Substitutions in a nanobody against a bacterial Fido domain-containing protein

Target, a bacterial Fido domain-containing protein: MEYLSGEDILVMHSEIVDATGGTHGIRDTELFISIIERPKASFGGTEMHATVFAKAAVYLESLAQYHVFIDGNKRTALAASARFLFVNGYDLTASNTEVEVFVLRTVEEKLGLEEIADWFESNVKRINS

Starting nanobody, numbered sequentially along the chain: EVQLVESGGGLVQPGGSLRLSCAASGFTISRFRMAWFRQAPGKEREFVAESQRGRPPYYGASVVGRFTMSRDDSKNTVYLQMNSLRAEDTAVYYCAADDGSSLDNDFAYWGQGTLVTVSS

Backbone model:
Amino acid sequence: MEYLSGEDILVMHSEIVDATGGTHGIRDTELFISIIERPKASFGGTEMHATVFAKAAVYLESLAQYHVFIDGNKRTALAASARFLFVNGYDLTASNTEVEVFVLRTVEEKLGLEEIADWFESNVKRINS
Amino acid sequence: EVQLVESGGGLVQPGGSLRLSCAASGFTISRFRMAWFRQAPGKEREFVAESQRGRPPYYGASVVGRFTMSRDDSKNTVYLQMNSLRAEDTAVYYCAADDGSSLDNDFAYWGQGTLVTVSS
């Protein structure tokens, strides 16, 4: 399982805000650190988020809904979750428009991890080989 | 038409207090993330405070403990109470709204700004 580093996410965020013209900045550094570690969380040797799709959902939910950045939260959440899926062997099959609508929906409806994970599982293909 | 109109800016002495208002029209603030930003001449825009229904307000490190953001849904208005003002608080203060409709820029709507000058 290949995880994203904090630096990976900060670079994505910086590039996104540069492209969109938003306001740079981390609103809550301690929350950001917690979010980076959340996909890896385990208790007693049991992972809290067992599947690649559950972990991708954690990236999306955490970054899109918790507003750790001043701006660019939703686009960063999309980029991070898509990158996590890609480095772990999955490519999103949904169109850019479908993915964007889904991300906006997760924020508006405050979708939970299970529903987000189910959506990812239904909207990827394996990068094989 | 969406509008945000700030008011309450002015001249105040160090240590003084000022209350800014931002009246919204064309949308209802209750479901949206509302924020205050400020910009001093020649400086980058700085986050000051934000409010989202159901969550405590969130403040920039430079103002936490001195500024209080609140909202009045019945007047569709947000407020920024600024206490213990310092010379470095001198700036144009902007109200902004995130309606959740865009992936690119969280804050899609901005007011014209109101000038706050902290000077002896």

All structures described here, and every gain, loss or lack of change in binding, are computational estimates rather than measurements.

1. The first round changed the nanobody's R to Y at position 33 (CDR1) and S to I at position 102 (CDR3). Predicted affinity decreased. Neither this variant nor the starting design could be placed reliably on the target, so no contact explains the difference. The starting design remained the current lead.

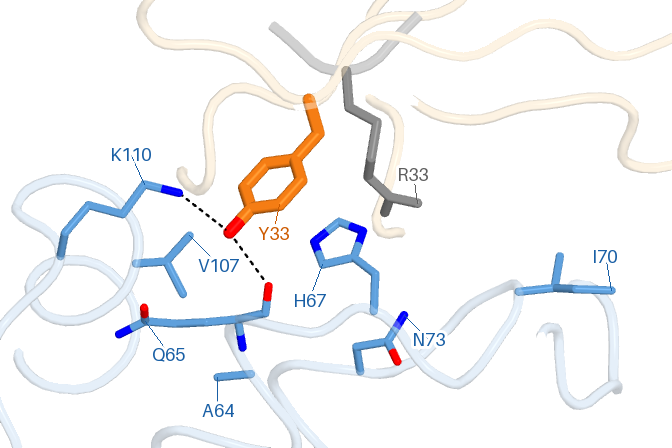
R to Y at position 33 near target H67, I70 and N73, with the old side chain gray, the new one orange and target residues blue. Throughout, dashed lines are the polar contacts of just the one model drawn; a bond that most other predictions lack is treated as absent in the text.

2. Substituting Y to G at position 58 (CDR2), S to H at position 101 and D to E at position 104 (both CDR3) was computed to be unfavorable. The binding mode was still uncertain, leaving the cause unknown, and the substitutions were dropped.

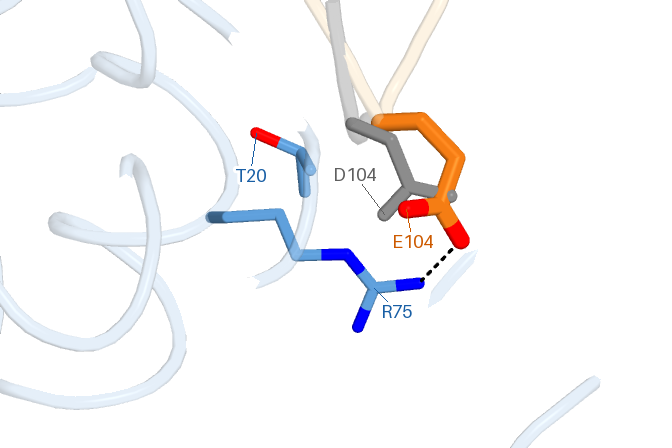
D to E at position 104, with target T20 and R75.

3. R to H at position 55 (CDR2), with N to S at position 105 and F to R at position 107 (both CDR3), was predicted to weaken binding. Again there was no dependable complex to interpret, and the starting design stayed.

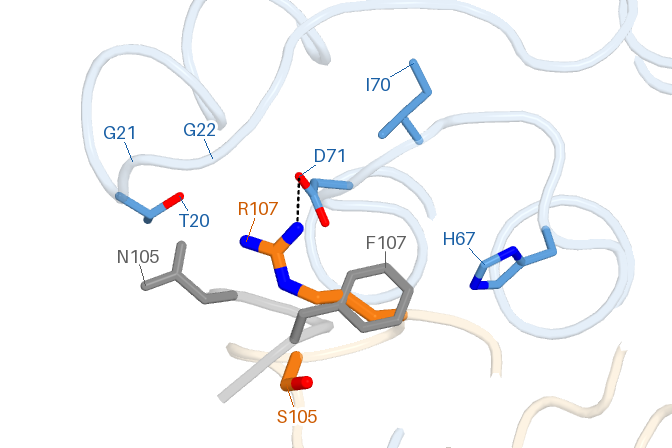
N to S at position 105 and F to R at position 107, near target T20, H67, I70 and D71.

4. With E to D at position 50 (CDR2) and S to K at position 101, predicted affinity increased greatly. A defined complex emerged, in which nanobody D50 formed a salt bridge with R27 in a target loop, while K101 only grazed target L104 and E108. Aspartate holds its charge one methylene closer to the backbone than glutamate, which may suit the spacing to R27, although neither substitution was tested alone. This variant became the current lead.

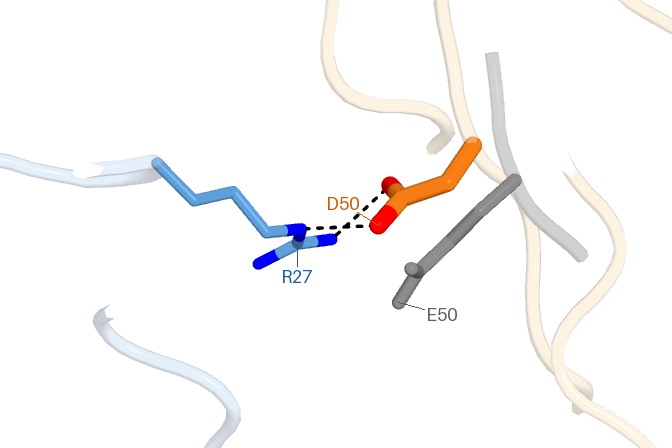
E to D at position 50, with target R27.

5. Changing D back to E at position 50, together with F to L at position 107, was computed to be strongly unfavorable. The complex became uncertain again. Nanobody F107 had made only marginal contact with target I70 and D71, so the likelier cause was the longer acid facing target R27. The current lead was kept.

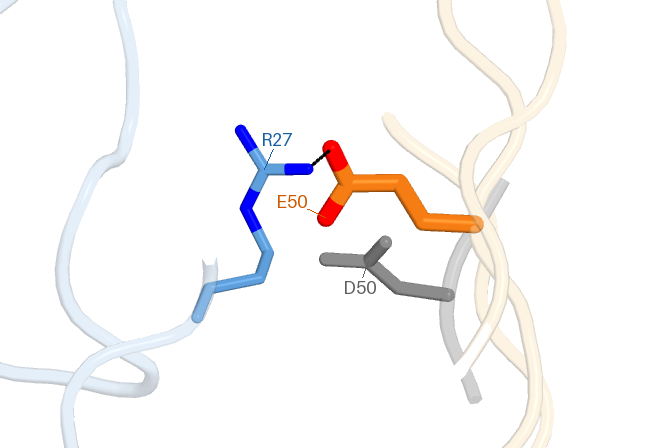
D to E at position 50, with target R27.

6. R to P at position 55, D to Q at position 98 (CDR3) and L to I at position 103 (CDR3) were together predicted to weaken binding greatly. Proline gave up the arginine's hydrogen bonds to the backbone of target Q65 and Y66, and neutral glutamine lost the salt bridge to target K74. Nanobody I103 lay against the same residues as leucine had, but lacked its backbone hydrogen bond to target R75. Any of these losses could have contributed, and the variant was discarded.

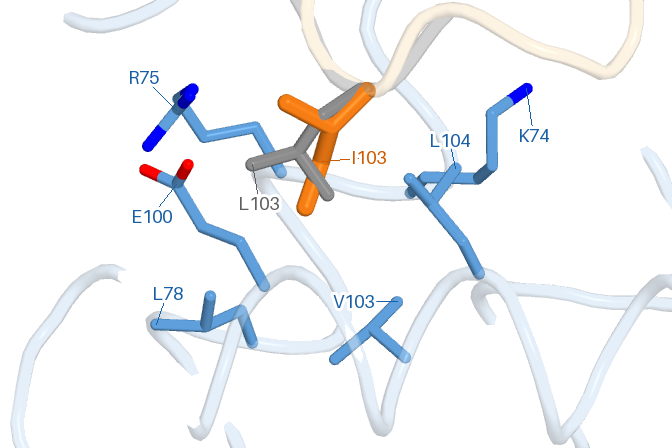
L to I at position 103, among target K74, R75, L78, E100, V103 and L104.

7. Pairing Y to F at position 58 with L to I at position 103 increased predicted affinity. Nanobody F58 still rested against target R27 and D28, though without tyrosine's hydrogen bond to the R27 backbone, and framework residue F47 now also met R27. I103 nestled among target K74, R75, E100, V103 and L104, this time retaining the backbone bond to R75. Isoleucine was therefore probably not the main problem in round 6, although the contacts do not clearly explain this gain. Both substitutions entered the current lead.

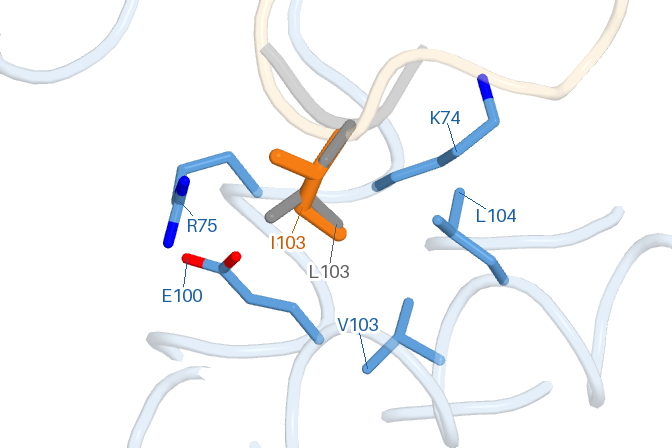
L to I at position 103, among target K74, R75, E100, V103 and L104.

8. D to T at position 50 and D to E at position 104 brought a large decrease in predicted affinity, and the nanobody could no longer be placed reliably. Threonine could not supply the charge that had paired with target R27. Nanobody D104 had touched target T20 and formed a salt bridge with R75, and glutamate may have been too long for that site. Neither substitution was retained.

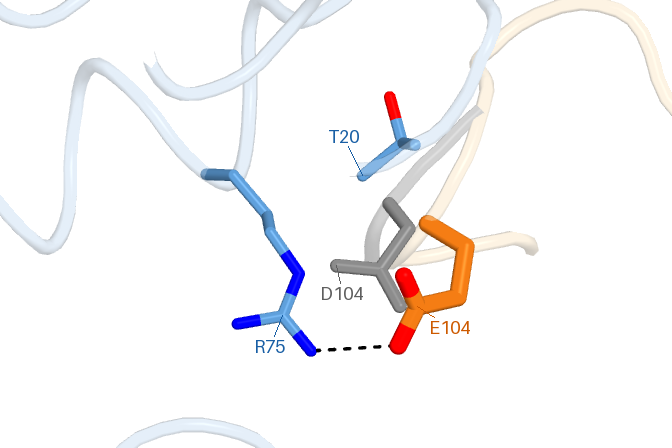
D to E at position 104, with target T20 and R75.

9. R to L at position 33 with D to A at position 104 was computed to be highly unfavorable. Nanobody L33 kept contact with target H67 and removed a positive charge near target R27. Alanine, however, was small and uncharged, and scarcely reached target T20 or R75. Neighboring I103 also lost its backbone bond to R75, suggesting that D104 helped hold this stretch of CDR3 in place. The current lead stood.

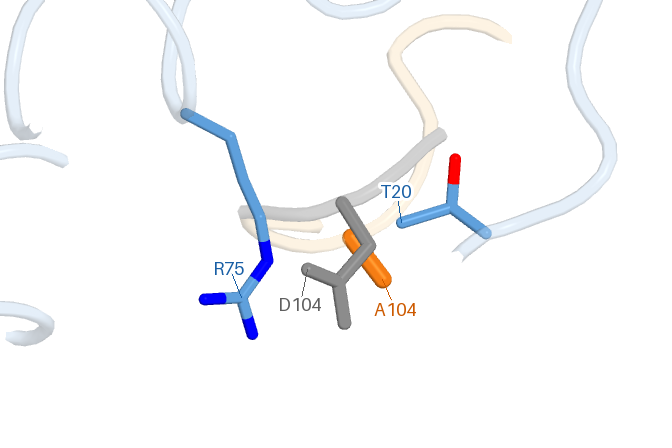
D to A at position 104, with target T20 and R75.

10. Predicted affinity decreased sharply with D to N at position 50 and N to Y at position 105, and no reliable complex remained. Asparagine resembles aspartate in shape but cannot form a salt bridge with target R27. Bulky tyrosine also replaced a side chain that had hydrogen-bonded to target T20, so the two effects could not be separated. Both were dropped.

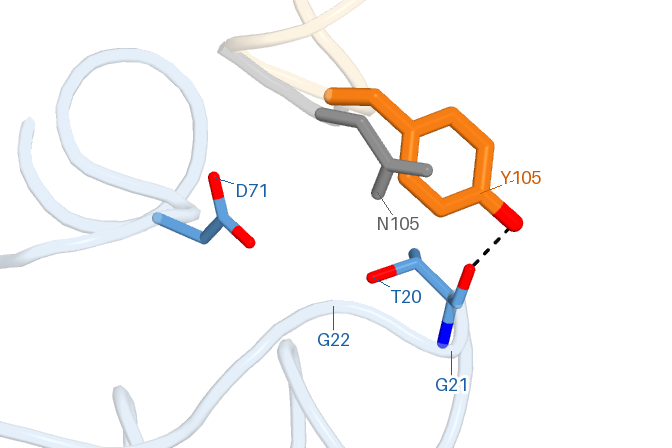
N to Y at position 105, near target T20, G21, G22 and D71.

11. Q to D at position 52 (CDR2), G to F at position 100 (CDR3) and S to I at position 102 were predicted to strengthen binding. All three nanobody positions had previously only brushed the target. Now D52 sat against target H67, the F100 ring covered V107 and E108 on a target helix, and the I102 backbone hydrogen-bonded to target K74. Nanobody R53 also gained hydrogen bonds to target V107, E108 and K110. The broader interface plausibly outweighed a lost salt bridge between nanobody D106 and target K74, and all three substitutions joined the current lead.

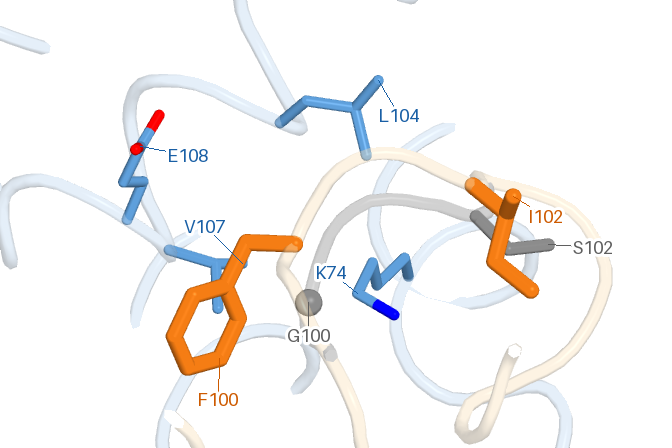
G to F at position 100 and S to I at position 102, with target K74, L104, V107 and E108.

12. Substituting R to Q at position 33 and R to H at position 53 (CDR2) was predicted to weaken binding markedly. Nanobody Q33 hydrogen-bonded to target H67, but H53 made no lasting contact. Arginine's length had probably allowed it to reach the backbone of target V107 and E108 at the end of their helix. The current lead was unchanged.

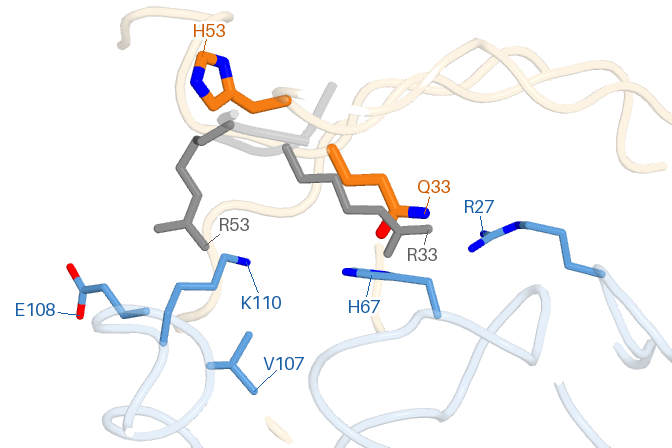
R to H at position 53 and R to Q at position 33, with target R27, H67, V107, E108 and K110.

13. D to N at position 104 with N to I at position 105 was computed to be unfavorable. Nanobody N104 still touched target T20, but offered R75 a neutral hydrogen bond in place of a salt bridge. I105 kept its backbone bond to target K74 and lost the hydrogen bond to D71. Partial preservation of these contacts may explain why the decrease was smaller than in round 9. The pair was set aside.

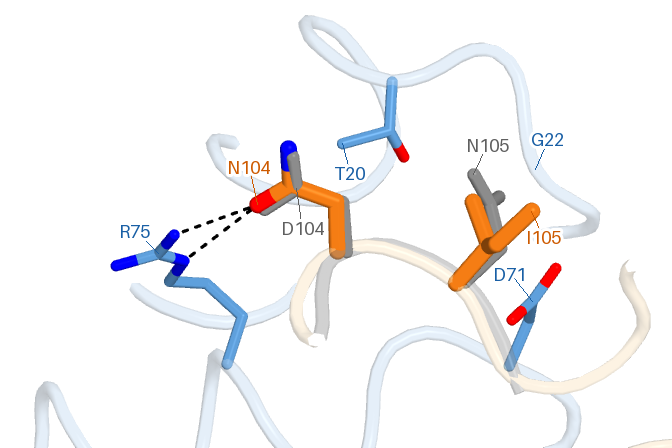
D to N at position 104 and N to I at position 105, with target T20, G22, D71 and R75.

14. With D to N at position 50 and F to Y at position 100, predicted affinity decreased greatly. Tyrosine covered target V107 and E108 much as phenylalanine had, whereas nanobody N50 lost its hold on target R27. The missing charge was thus the likelier cause, consistent with rounds 8 and 10. The current lead was retained.

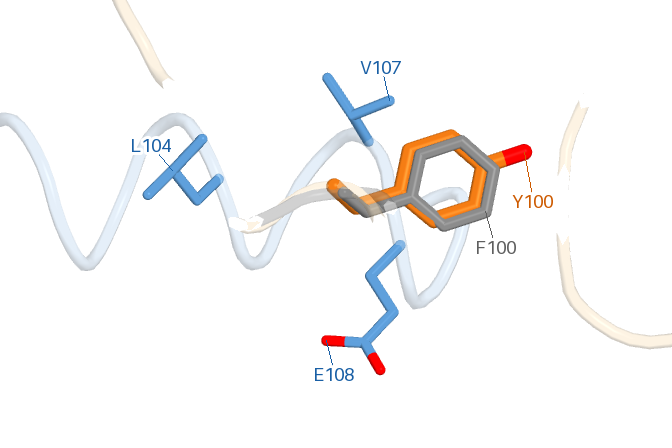
F to Y at position 100, with target L104, V107 and E108.

15. R to Y at position 33 and R to P at position 55 left predicted affinity essentially unchanged. Nanobody Y33 kept contact with target H67, while P55 lost target Q65 and Y66. Removing positive charges near target R27 and K110 may have compensated. This tolerance suggested, indirectly, that positions 98 and 53 accounted for much of the losses in rounds 6 and 12, respectively. Neither substitution was adopted.

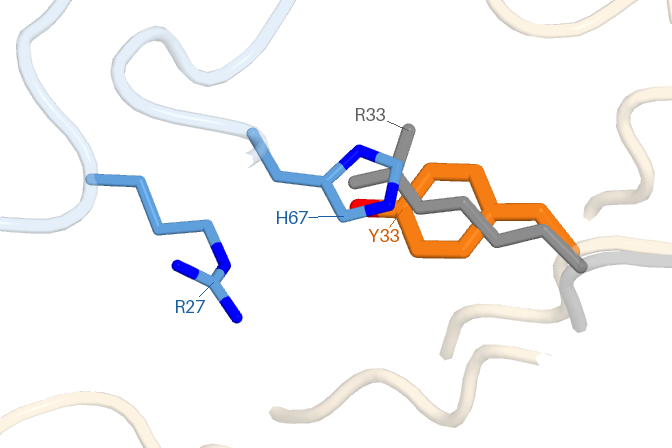
R to Y at position 33, with target R27 and H67.

16. D to E at position 52, R to L at position 53 and D to N at position 106 (CDR3) were computed to be strongly unfavorable. Nanobody E52 gained a hydrogen bond to target H67 and a salt bridge with K110, but L53 disengaged from the target. N106 preserved little of the aspartate's hydrogen-bond network with target D71, G72, N73 and K74. These losses apparently outweighed the gains, and the current lead stayed.

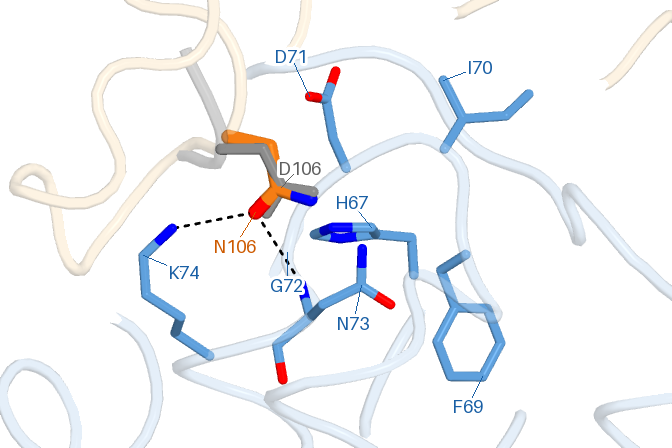
D to N at position 106, beside target H67 and the stretch from F69 to K74.

The best design combined the substitutions from rounds 4, 7 and 11. It had a confidently modelled interface and far higher predicted affinity than the starting nanobody.

Final sequence: EVQLVESGGGLVQPGGSLRLSCAASGFTISRFRMAWFRQAPGKEREFVADSDRGRPPFYGASVVGRFTMSRDDSKNTVYLQMNSLRAEDTAVYYCAADDFKIIDNDFAYWGQGTLVTVSS

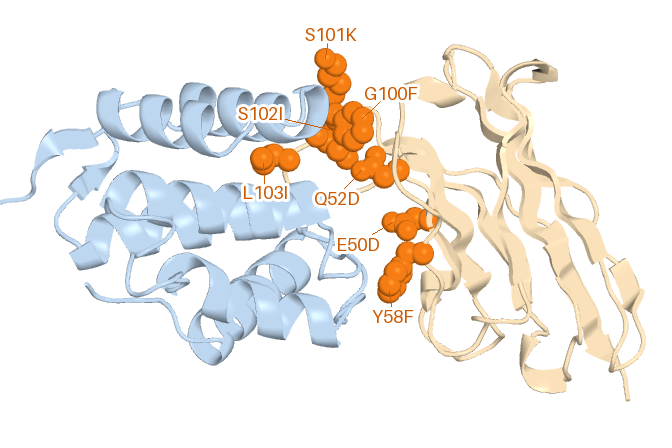
The final complex, with the target pale blue, the nanobody pale orange and side chains that differ from the start as orange spheres.

For this target, the predictions favor short acidic side chains facing its basic residues: nanobody D50 for target R27, D104 for R75 and, less certainly, D98 for K74. They also favor R53 reaching the backbone of target V107 and E108, and N105 and D106 hydrogen-bonding within the target's D71 to K74 stretch. In the final model, nanobody K101 added a salt bridge to target E108.

The favored nonpolar contacts come from a branched aliphatic side chain at nanobody position 103, beside target V103 and L104, and from aromatic rings at position 100, over target V107 and E108, and position 58, against target R27 and D28. Framework residues F37 and F47 cover target I70. Nanobody positions 33 and 55 appear more tolerant.

Because substitutions were always made in groups, these assignments are inferences. The predictions argue most consistently against lengthening or neutralizing D50 or D104, and against replacing R53 with a shorter side chain.